The starting design is a 69-residue minibinder of four helices, set against a phosphoesterase from Erysipelotrichales, or possibly one domain of it.

Target sequence: MKYLIVSDPHMENTILQNIISHEQDHVDTMFCLGDTSLKASDPLLAPFRLVVRGNHDYDDHFPYTITYNQILLAHGHTYKVYYGYDMLLKAAKENHCQIVLHGHTHVPTHQIIEGIHFINPGSVMINRGSYGFGTYAILETNPFAIHFYHHTTFEEVKPEILEEGLQTLEEFKKLTSAFEAHKLTR

Starting design: MTDKELDEFLSKLSDKQATDLYDYSVDEMDPSKKENKEEIKFYWEVLKGGNIALIRKYLRKLAKADIKQ

Modelled complex:
């Protein structure tokens, strides 16, 4: 099974449409991990089999969490993904999922924790720490493979983006913690 | 946090850190408030433009609003 995974398009509607048009005939299904700021009825979302609700969405038709074929889908904001995977790991175990797809951090990542794959495709709009481009991902489940692609050229990005993504996420956690701590000391 | 303390914190950030904190600050704005809707769209355009002077200018504004809430 081959899945197109997008997240955090943040009203980059042309880029999102171009990704859909490029990939839709090469995958079996498509998921959106939220922060589209679109209503569920928007024709741009019609090709997606599943769309979860992010923190920039208010259409109540979008669920916060979905399970599909032992895959857990969540935007991540309700699971505090800036602070780690403890909540998502618990949810994945409770729902018998081997794969977790999430967004929110705007950082493309792939981590394995207790045999469960945690995948963020990055932001379709633009990634943090990326110096000017966004990404999306294609997941295969038999055999397992994950590949990341540039949001406008559709070229596969180098595997080093995942090491850069993990480093970026750690630096970002420290930065936001320091900022929030300064607010609290006042 | 005083304006002086905030300015000191922000002045120590690298361009990459300032850009990432800007992205975080826009993502933390409440999109259900109608007055925020056009501002969020504008702030994303600033980020995509990559002009660090504008990013740092509006980061200060976003950080001040966040602290006062």
């Amino acid at each position: 099974m081959k899945y197109l995974i997008v997240s955090d398009p943040h009203m980059e509607n042309t880029i999102l449409q171009n990704i859909i048009s490029h990939e839709q005939d090469h995958v079996d299904t498509m998921f959106c991990l939220g922060d589209t700021s679109l209503k569920a009825s928007d024709p741009l979302l019609a090709p997606f089999r599943l769309v979860v609700r992010g923190n920039h969405d208010y259409d109540d038709h979008f669920p916060y969490t979905i399970t599909y074929n032992q895959i857990l889908l969540a935007h991540g904001h309700t699971y505090k993904v800036y602070y780690g995977y403890d909540m998502l790991l618990k949810a994945a175990k409770e729902n018998h999922c081997q794969i977790v797809l999430h967004g929110h951090t705007h950082v493309p990542t792939h981590q394995i924790i207790e045999g469960i794959h945690f995948i963020n495709p990055g932001s379709v709009m633009i990634n943090r720490g990326s110096y000017g481009f966004g990404t999306y991902a294609i997941l295969e489940t038999n055999p397992f493979a994950i590949h990341f692609y540039h949001h406008t050229t559709f070229e596969e990005v180098k595997p080093e983006i995942l090491e850069e993504g993990l480093q970026t996420l750690e630096e970002f956690k420290k930065l936001t913690s320091a900022f929030e701590a300064h607010k609290l000391t006042r | 946090m005083t304006d002086k303390e905030l300015d000191e914190f922000l002045s120590k950030l690298s361009d990459k850190q300032a850009t990432d904190l800007y992205d975080y600050s826009v993502d933390e704005m409440d999109p259900s408030k109608k007055e925020n809707k056009e501002e969020i769209k504008f702030y994303w355009e600033v980020l995509k433009g990559g002009n660090i002077a504008l990013i740092r200018k509006y980061l200060r504004k976003l950080a001040k609003a966040d602290i006062k809430q």

Binder helices 1 and 4 rest on the target helix bearing F179, H182 and K183. Helix 2 runs from target L175 past R128 to H56, and helix 3 covers the target loops carrying H10, E12, H56 and M125. Every structure here, and every gain, loss or tie, is a computed estimate and not a measurement.

The first variant is L to A at position 21, where the helix 2 leucine touches target L175 and F179. Basically, this pushes predicted binding downward. A21 reaches only F179, and binder I67 loses target K183. The smaller side chain probably underfills this hydrophobic patch in the starting design, which remains the incumbent.

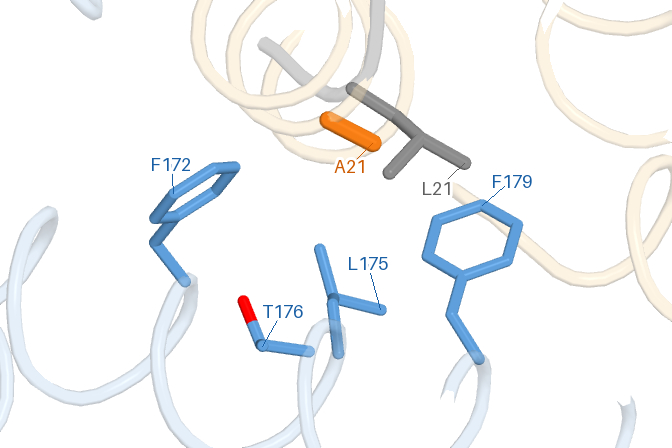
L to A at position 21 near target L175 and F179, with the old side chain gray, the new one orange and target residues blue. These views use one predicted model apiece and draw its polar contacts as dashes; the text follows the consensus of the predictions, so the two can differ.

Next is I to K at position 67, in helix 4, where isoleucine leans on target K183. The model leaves the binder holding on about as tightly. K67 finds no steady partner, so the old contact seems to contribute little. The incumbent stays.

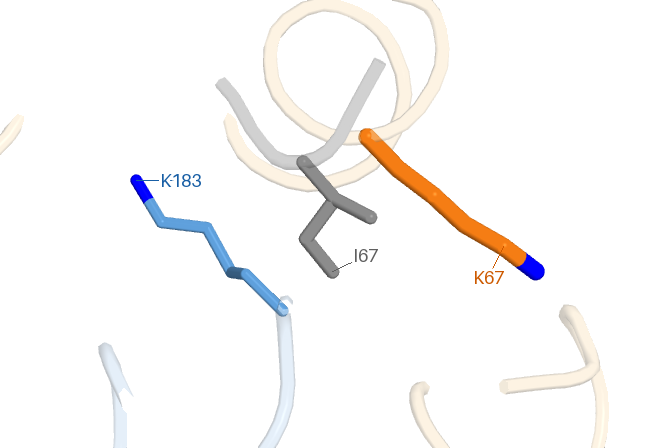
I to K at position 67, beside target K183.

In helix 3, I to N at position 40 replaces a side chain lying against target H56. When it is introduced, the modelled complex is weaker. N40 only grazes H56, and binder P31 loses that residue too. The histidine ring apparently prefers nonpolar cover, so I40 stays.

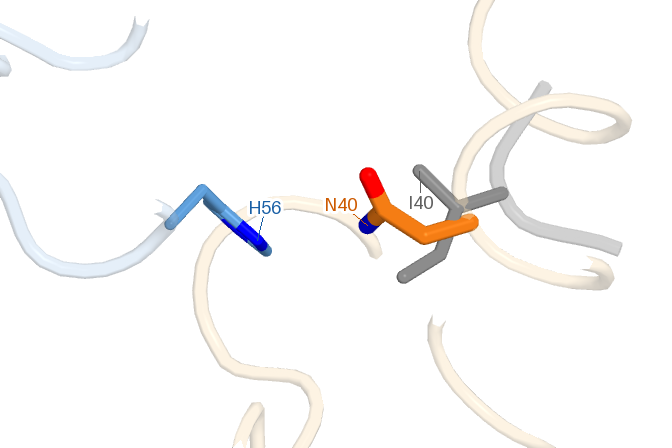
I to N at position 40, beside target H56.

K to V at position 16 removes a helix 2 lysine that touches target G129 and forms a salt bridge with target E171. Predicted affinity turns out higher, and this variant becomes the incumbent. V16 keeps only the G129 contact. A compact side chain may fit beside glycine better than a flexible one whose charge pairing could be worth little in water.

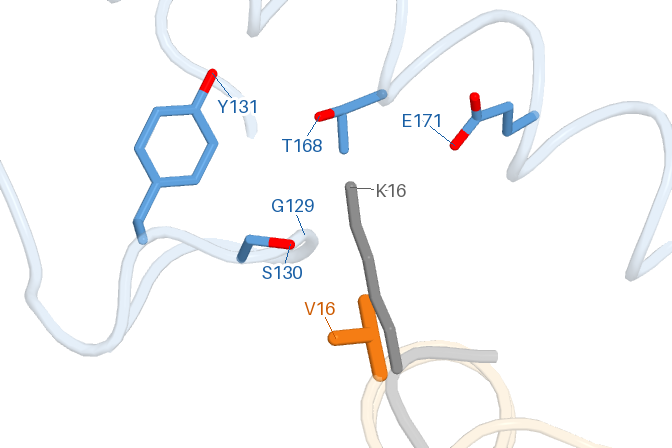
K to V at position 16, near target G129 and E171.

Then comes K to R at position 37, where the helix 3 lysine just brushes target Y58. Once it is in the sequence, computed affinity is higher, and R37 is carried forward. It settles against Y58, plausibly because a flat guanidinium group suits an aromatic ring. Binder M29 and W44 gain contact with target H56, while binder L21 loses target L175.

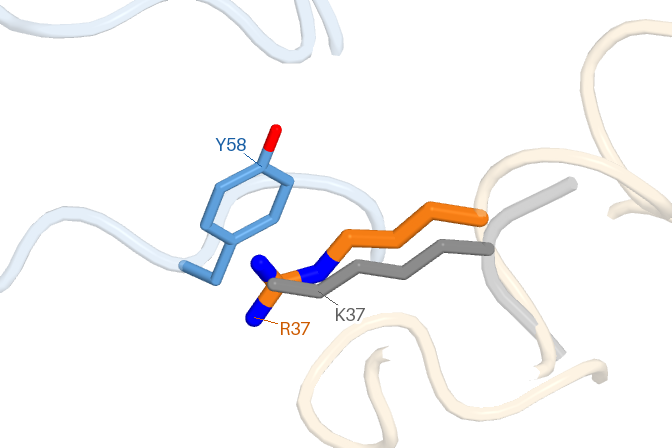
K to R at position 37, beside target Y58.

One variant combines E to L at position 5, F to L at position 9, L to F at position 21 and L to F at position 47. In the incumbent, E5 has no steady partner, F9 touches target A178, F179 and H182, L21 touches target F179, and L47 touches target I126. With these substitutions, the binder is predicted to hold less firmly, and none is kept. Both new phenylalanines reach more of the target, but L9 loses A178 and binder Y24 loses its hydrogen bond to target E180. The added bulk may disturb the fit, though no single cause is isolated.

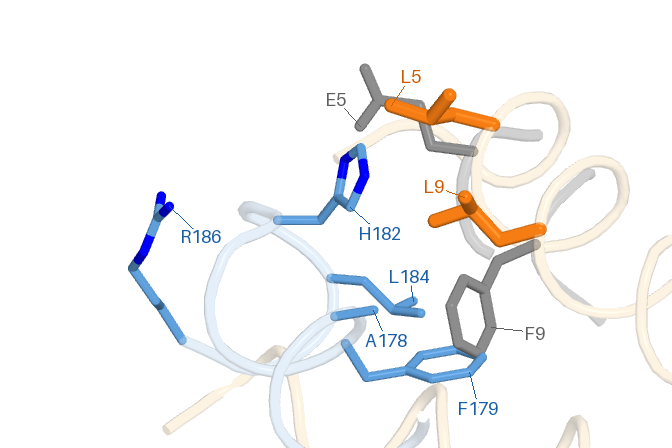
F to L at position 9 and E to L at position 5, near target A178, F179, H182 and R186.

L to A at position 21 returns, with the leucine now touching only target F179. This time predicted binding barely moves, and L21 stays. A21 skims target L175 and F179, while binder Y24 picks up F179. That compensation, and the leucine's reduced role, may explain why the same substitution costs less in this background.

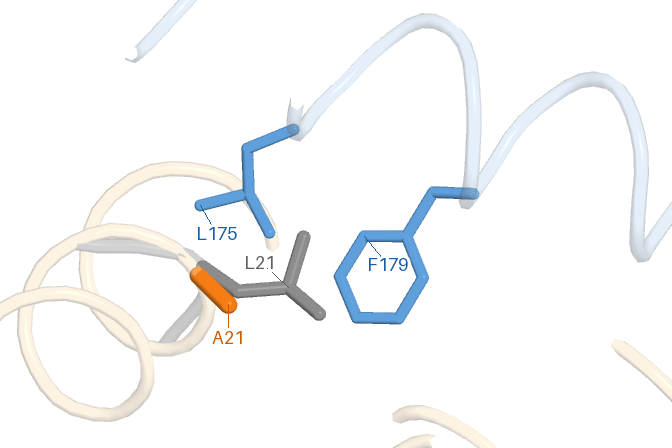
L to A at position 21, near target L175 and F179.

The next variant has D to S at position 23, P to V at position 31, K to R at position 48 and D to Y at position 66. On the target, D23 engages H106 and R128, P31 touches H56 and Y58, K48 touches M125 and pairs with E12, and D66 pairs with K183 close to the like-charged E180. The set is expected to leave the binder bound more tightly, and becomes the incumbent. S23 hydrogen-bonds to R128, V31 keeps the proline's partners, and R48 adds a hydrogen bond to the target H10 backbone. Y66 lies against target F179 and K183 and hydrogen-bonds to E180. Extra hydrogen bonding and relief of repulsion could both help, but the credit belongs to the group.

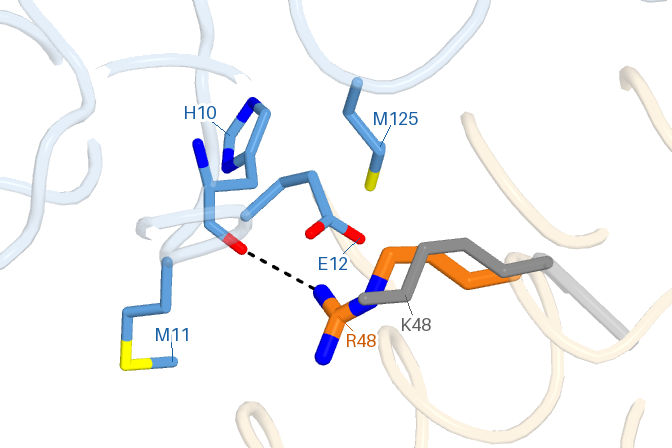
K to R at position 48, near target H10, E12 and M125.

Y to F at position 24 alters a helix 2 residue that touches target Y82, F172, T176 and F179 and hydrogen-bonds to target E180. When it is introduced, the modelled complex is essentially no different. F24 loses E180 and F179 but keeps the rest, suggesting that the hydroxyl is dispensable. Y24 stays.

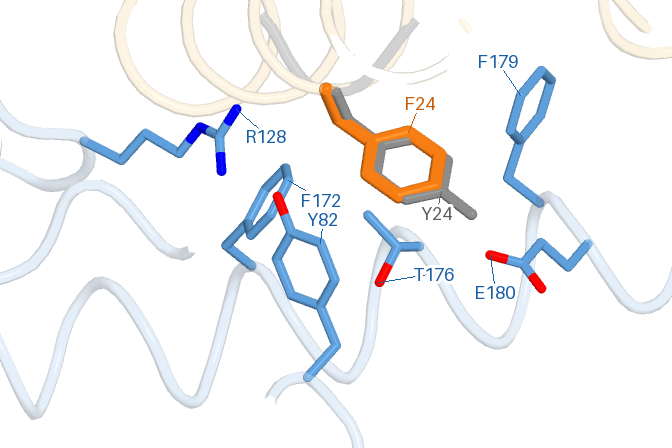
Y to F at position 24, among target Y82, F172, T176, F179 and E180.

For D to Q at position 27, the outgoing aspartate hydrogen-bonds to target N55 and Y82, pairs with target R128 and sits near the like-charged target D35. Predicted affinity turns out about unchanged. Q27 hydrogen-bonds to target D35, Y82, H104 and R128, and keeps the backbone bonds to target N55 and H56. Losing the repulsion may offset losing the salt bridge. D27 stays.

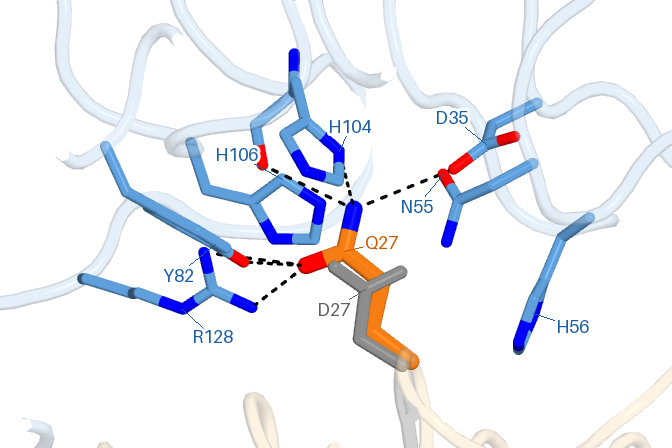
D to Q at position 27, among target D35, N55, Y82, H104 and R128.

Y to L at position 66 takes away the ring that meets target F179, E180 and K183. Once it is in place, expected affinity is much the same. L66 touches only F179, and binder I67 loses contacts too, so the tyrosine's wider reach appears unnecessary. The incumbent stays.

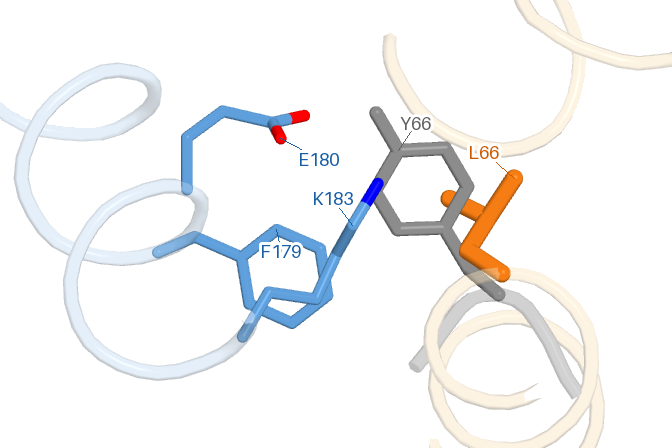
Y to L at position 66, near target F179, E180 and K183.

Another variant joins L to R at position 21, R to M at position 37, R to I at position 48 and Q to R at position 69. On the target, L21 touches L175 and F179, R37 touches Y58, R48 engages H10, E12 and M125, and Q69 grazes K183. With these, the binder is predicted to hold far less firmly, and the set is dropped. The model cannot place it reliably, so new contacts are unknown. Putting charge on a hydrophobic patch and removing the salt bridge to E12 are both plausible causes.

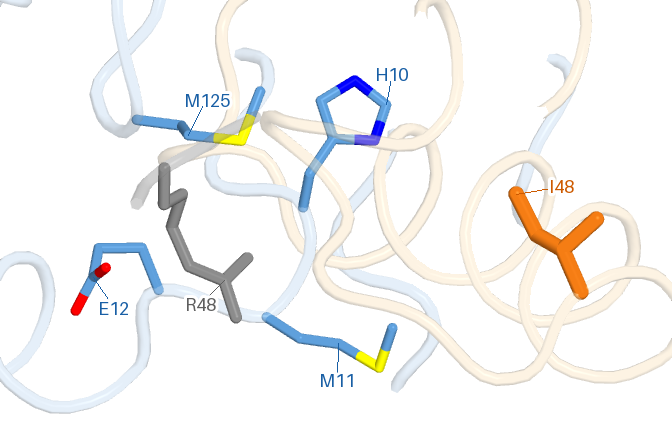
R to I at position 48, overlaid on the incumbent's pose near target H10, E12 and M125.

D to Q at position 20 replaces a helix 2 aspartate that touches target R128 and F172 and hydrogen-bonds to the target G129 backbone. Basically, this pushes computed binding downward, and D20 stays. Q20 touches the same residues without the hydrogen bond, and binder Q17 loses target L175. The short carboxylate probably has the geometry to meet that backbone.

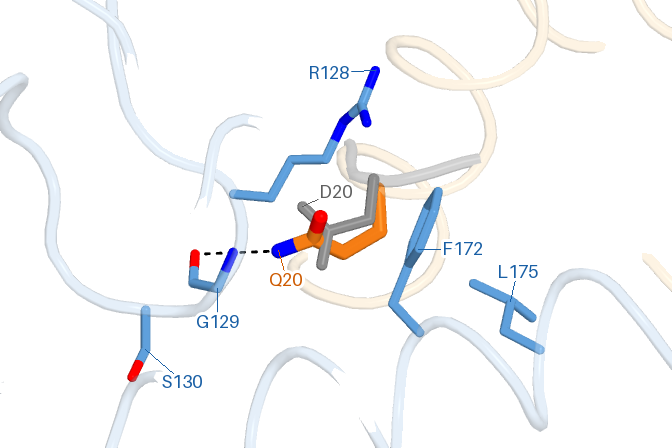
D to Q at position 20, near target R128, G129 and F172.

Next come M to I at position 1, D to Y at position 20, A to L at position 63 and I to V at position 67. On the target, M1 touches H182, D20 holds the G129 backbone, A63 touches F179, and I67 meets F179 and R186. These are predicted to leave the binder bound less tightly, and are discarded. I1 and L63 keep their partners, V67 trades R186 for target K183, and binder F9 loses target A178. Y20 lacks the G129 hydrogen bond, as Q20 does, making it a likely but unisolated contributor.

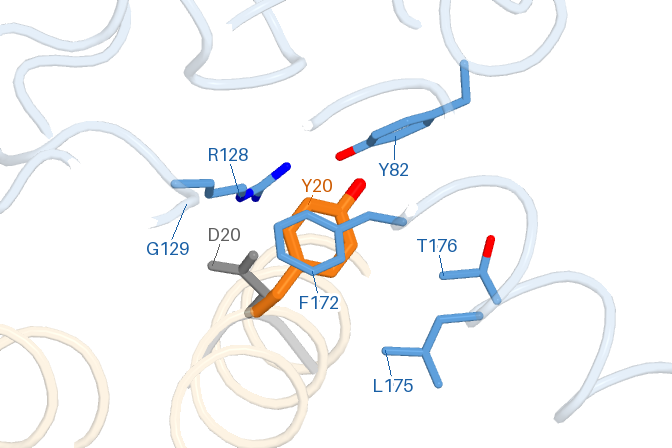
D to Y at position 20, near target R128, G129 and F172.

S to D at position 23 restores the original residue in place of a serine hydrogen-bonded to target R128. When it is introduced, the modelled complex is about as tight. D23 regains the R128 salt bridge and the hydrogen bond to target H106, while binder D27 loses its bond to target Y82. Serine alone is therefore unlikely to explain the earlier group's gain. S23 stays.

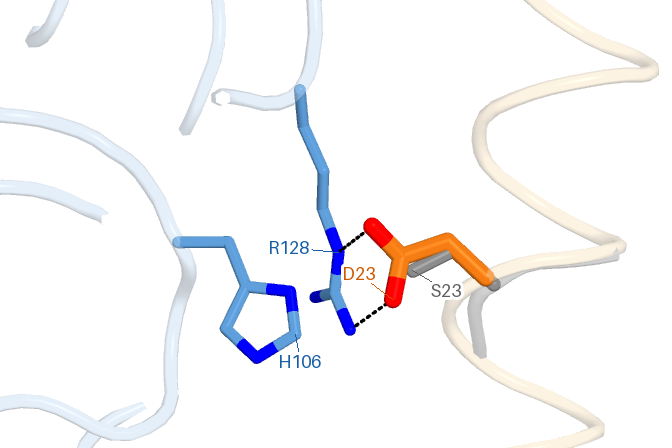
S to D at position 23, near target H106 and R128.

A further variant carries V to N at position 31, R to Y at position 37, R to N at position 48 and K to E at position 68. On the target, V31 touches H56 and Y58, R37 touches Y58, R48 engages H10, E12 and M125, and K68 skims R186. Predicted affinity turns out far lower, and the incumbent stays. N31 leaves H56 for the target N55 backbone, while Y37 and E68 keep the old contacts. N48 hydrogen-bonds to E12 but loses the salt bridge and the H10 bond. Uncovering H56 and removing that charge pair may both hurt.

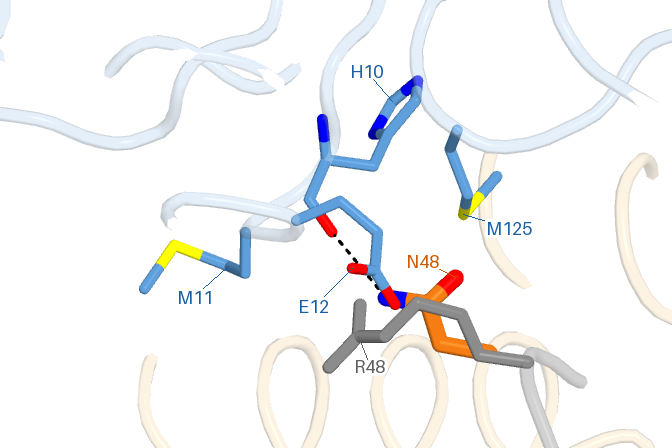
R to N at position 48, near target H10, E12 and M125.

L to R at position 13 arrives with R to M at position 37, I to L at position 67 and Q to N at position 69. On the target, L13 grazes L175, R37 touches Y58, I67 meets F179 and R186, and Q69 grazes K183. Once these are in the sequence, expected affinity is lower, and none is kept. L67 shifts to K183, which binder Y66 loses, while the others keep similar contacts. The contacts do not single out a cause.

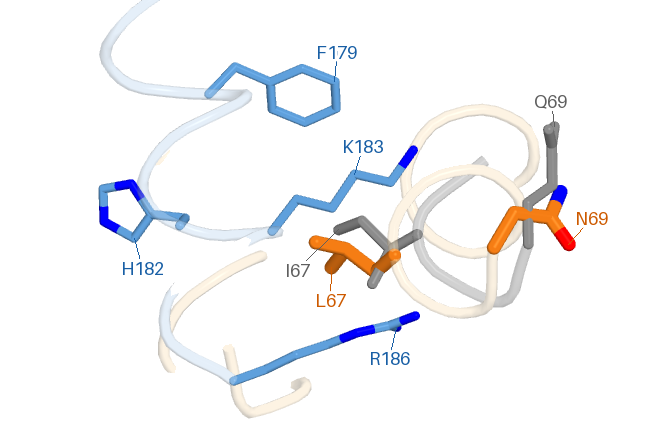
I to L at position 67 and Q to N at position 69, near target F179, K183 and R186.

The best design overall is the standing incumbent, carrying V16, S23, V31, R37, R48 and Y66. It is predicted to bind far better than the start, with a confidently modelled interface.

Final design: MTDKELDEFLSKLSDVQATDLYSYSVDEMDVSKKENREEIKFYWEVLRGGNIALIRKYLRKLAKAYIKQ

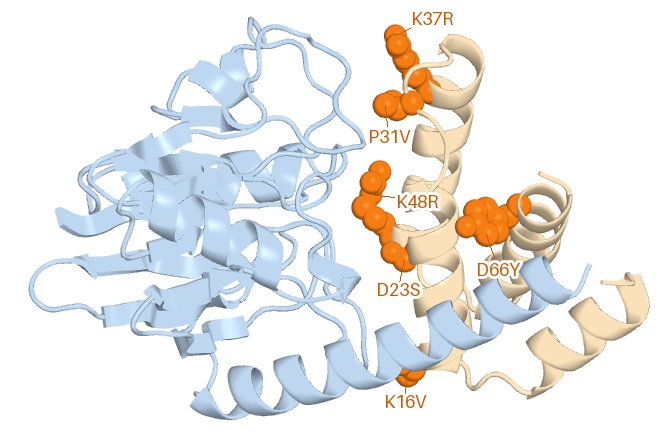
The whole final complex, with the target pale blue, the binder pale orange and side chains that differ from the start as orange spheres.

Against this target, the predictions favor nonpolar cover for target H56 from binder position 40, aspartate at 20 for the target G129 backbone, compact valine at 16 and arginine at 37 against target Y58. Arginine at 48, facing target E12 and H10, and valine at 31 look useful, though the evidence comes only from combined substitutions. Binder F9, L21 and Y24 cover the hydrophobic patch around target F179, and W44 lies on target H10, H56 and M125 without having been varied.

There is predicted latitude for serine or aspartate at 23, either tested aromatic at 24, aspartate or glutamine at 27, and tyrosine or leucine at 66, so extra polar contacts need not improve a design. The predictions argue against asparagine at 40, longer side chains at 20 and, less certainly, losing the positive charge at 48 or adding one at 21. Shrinking position 21 is tolerated in one background and costly in another.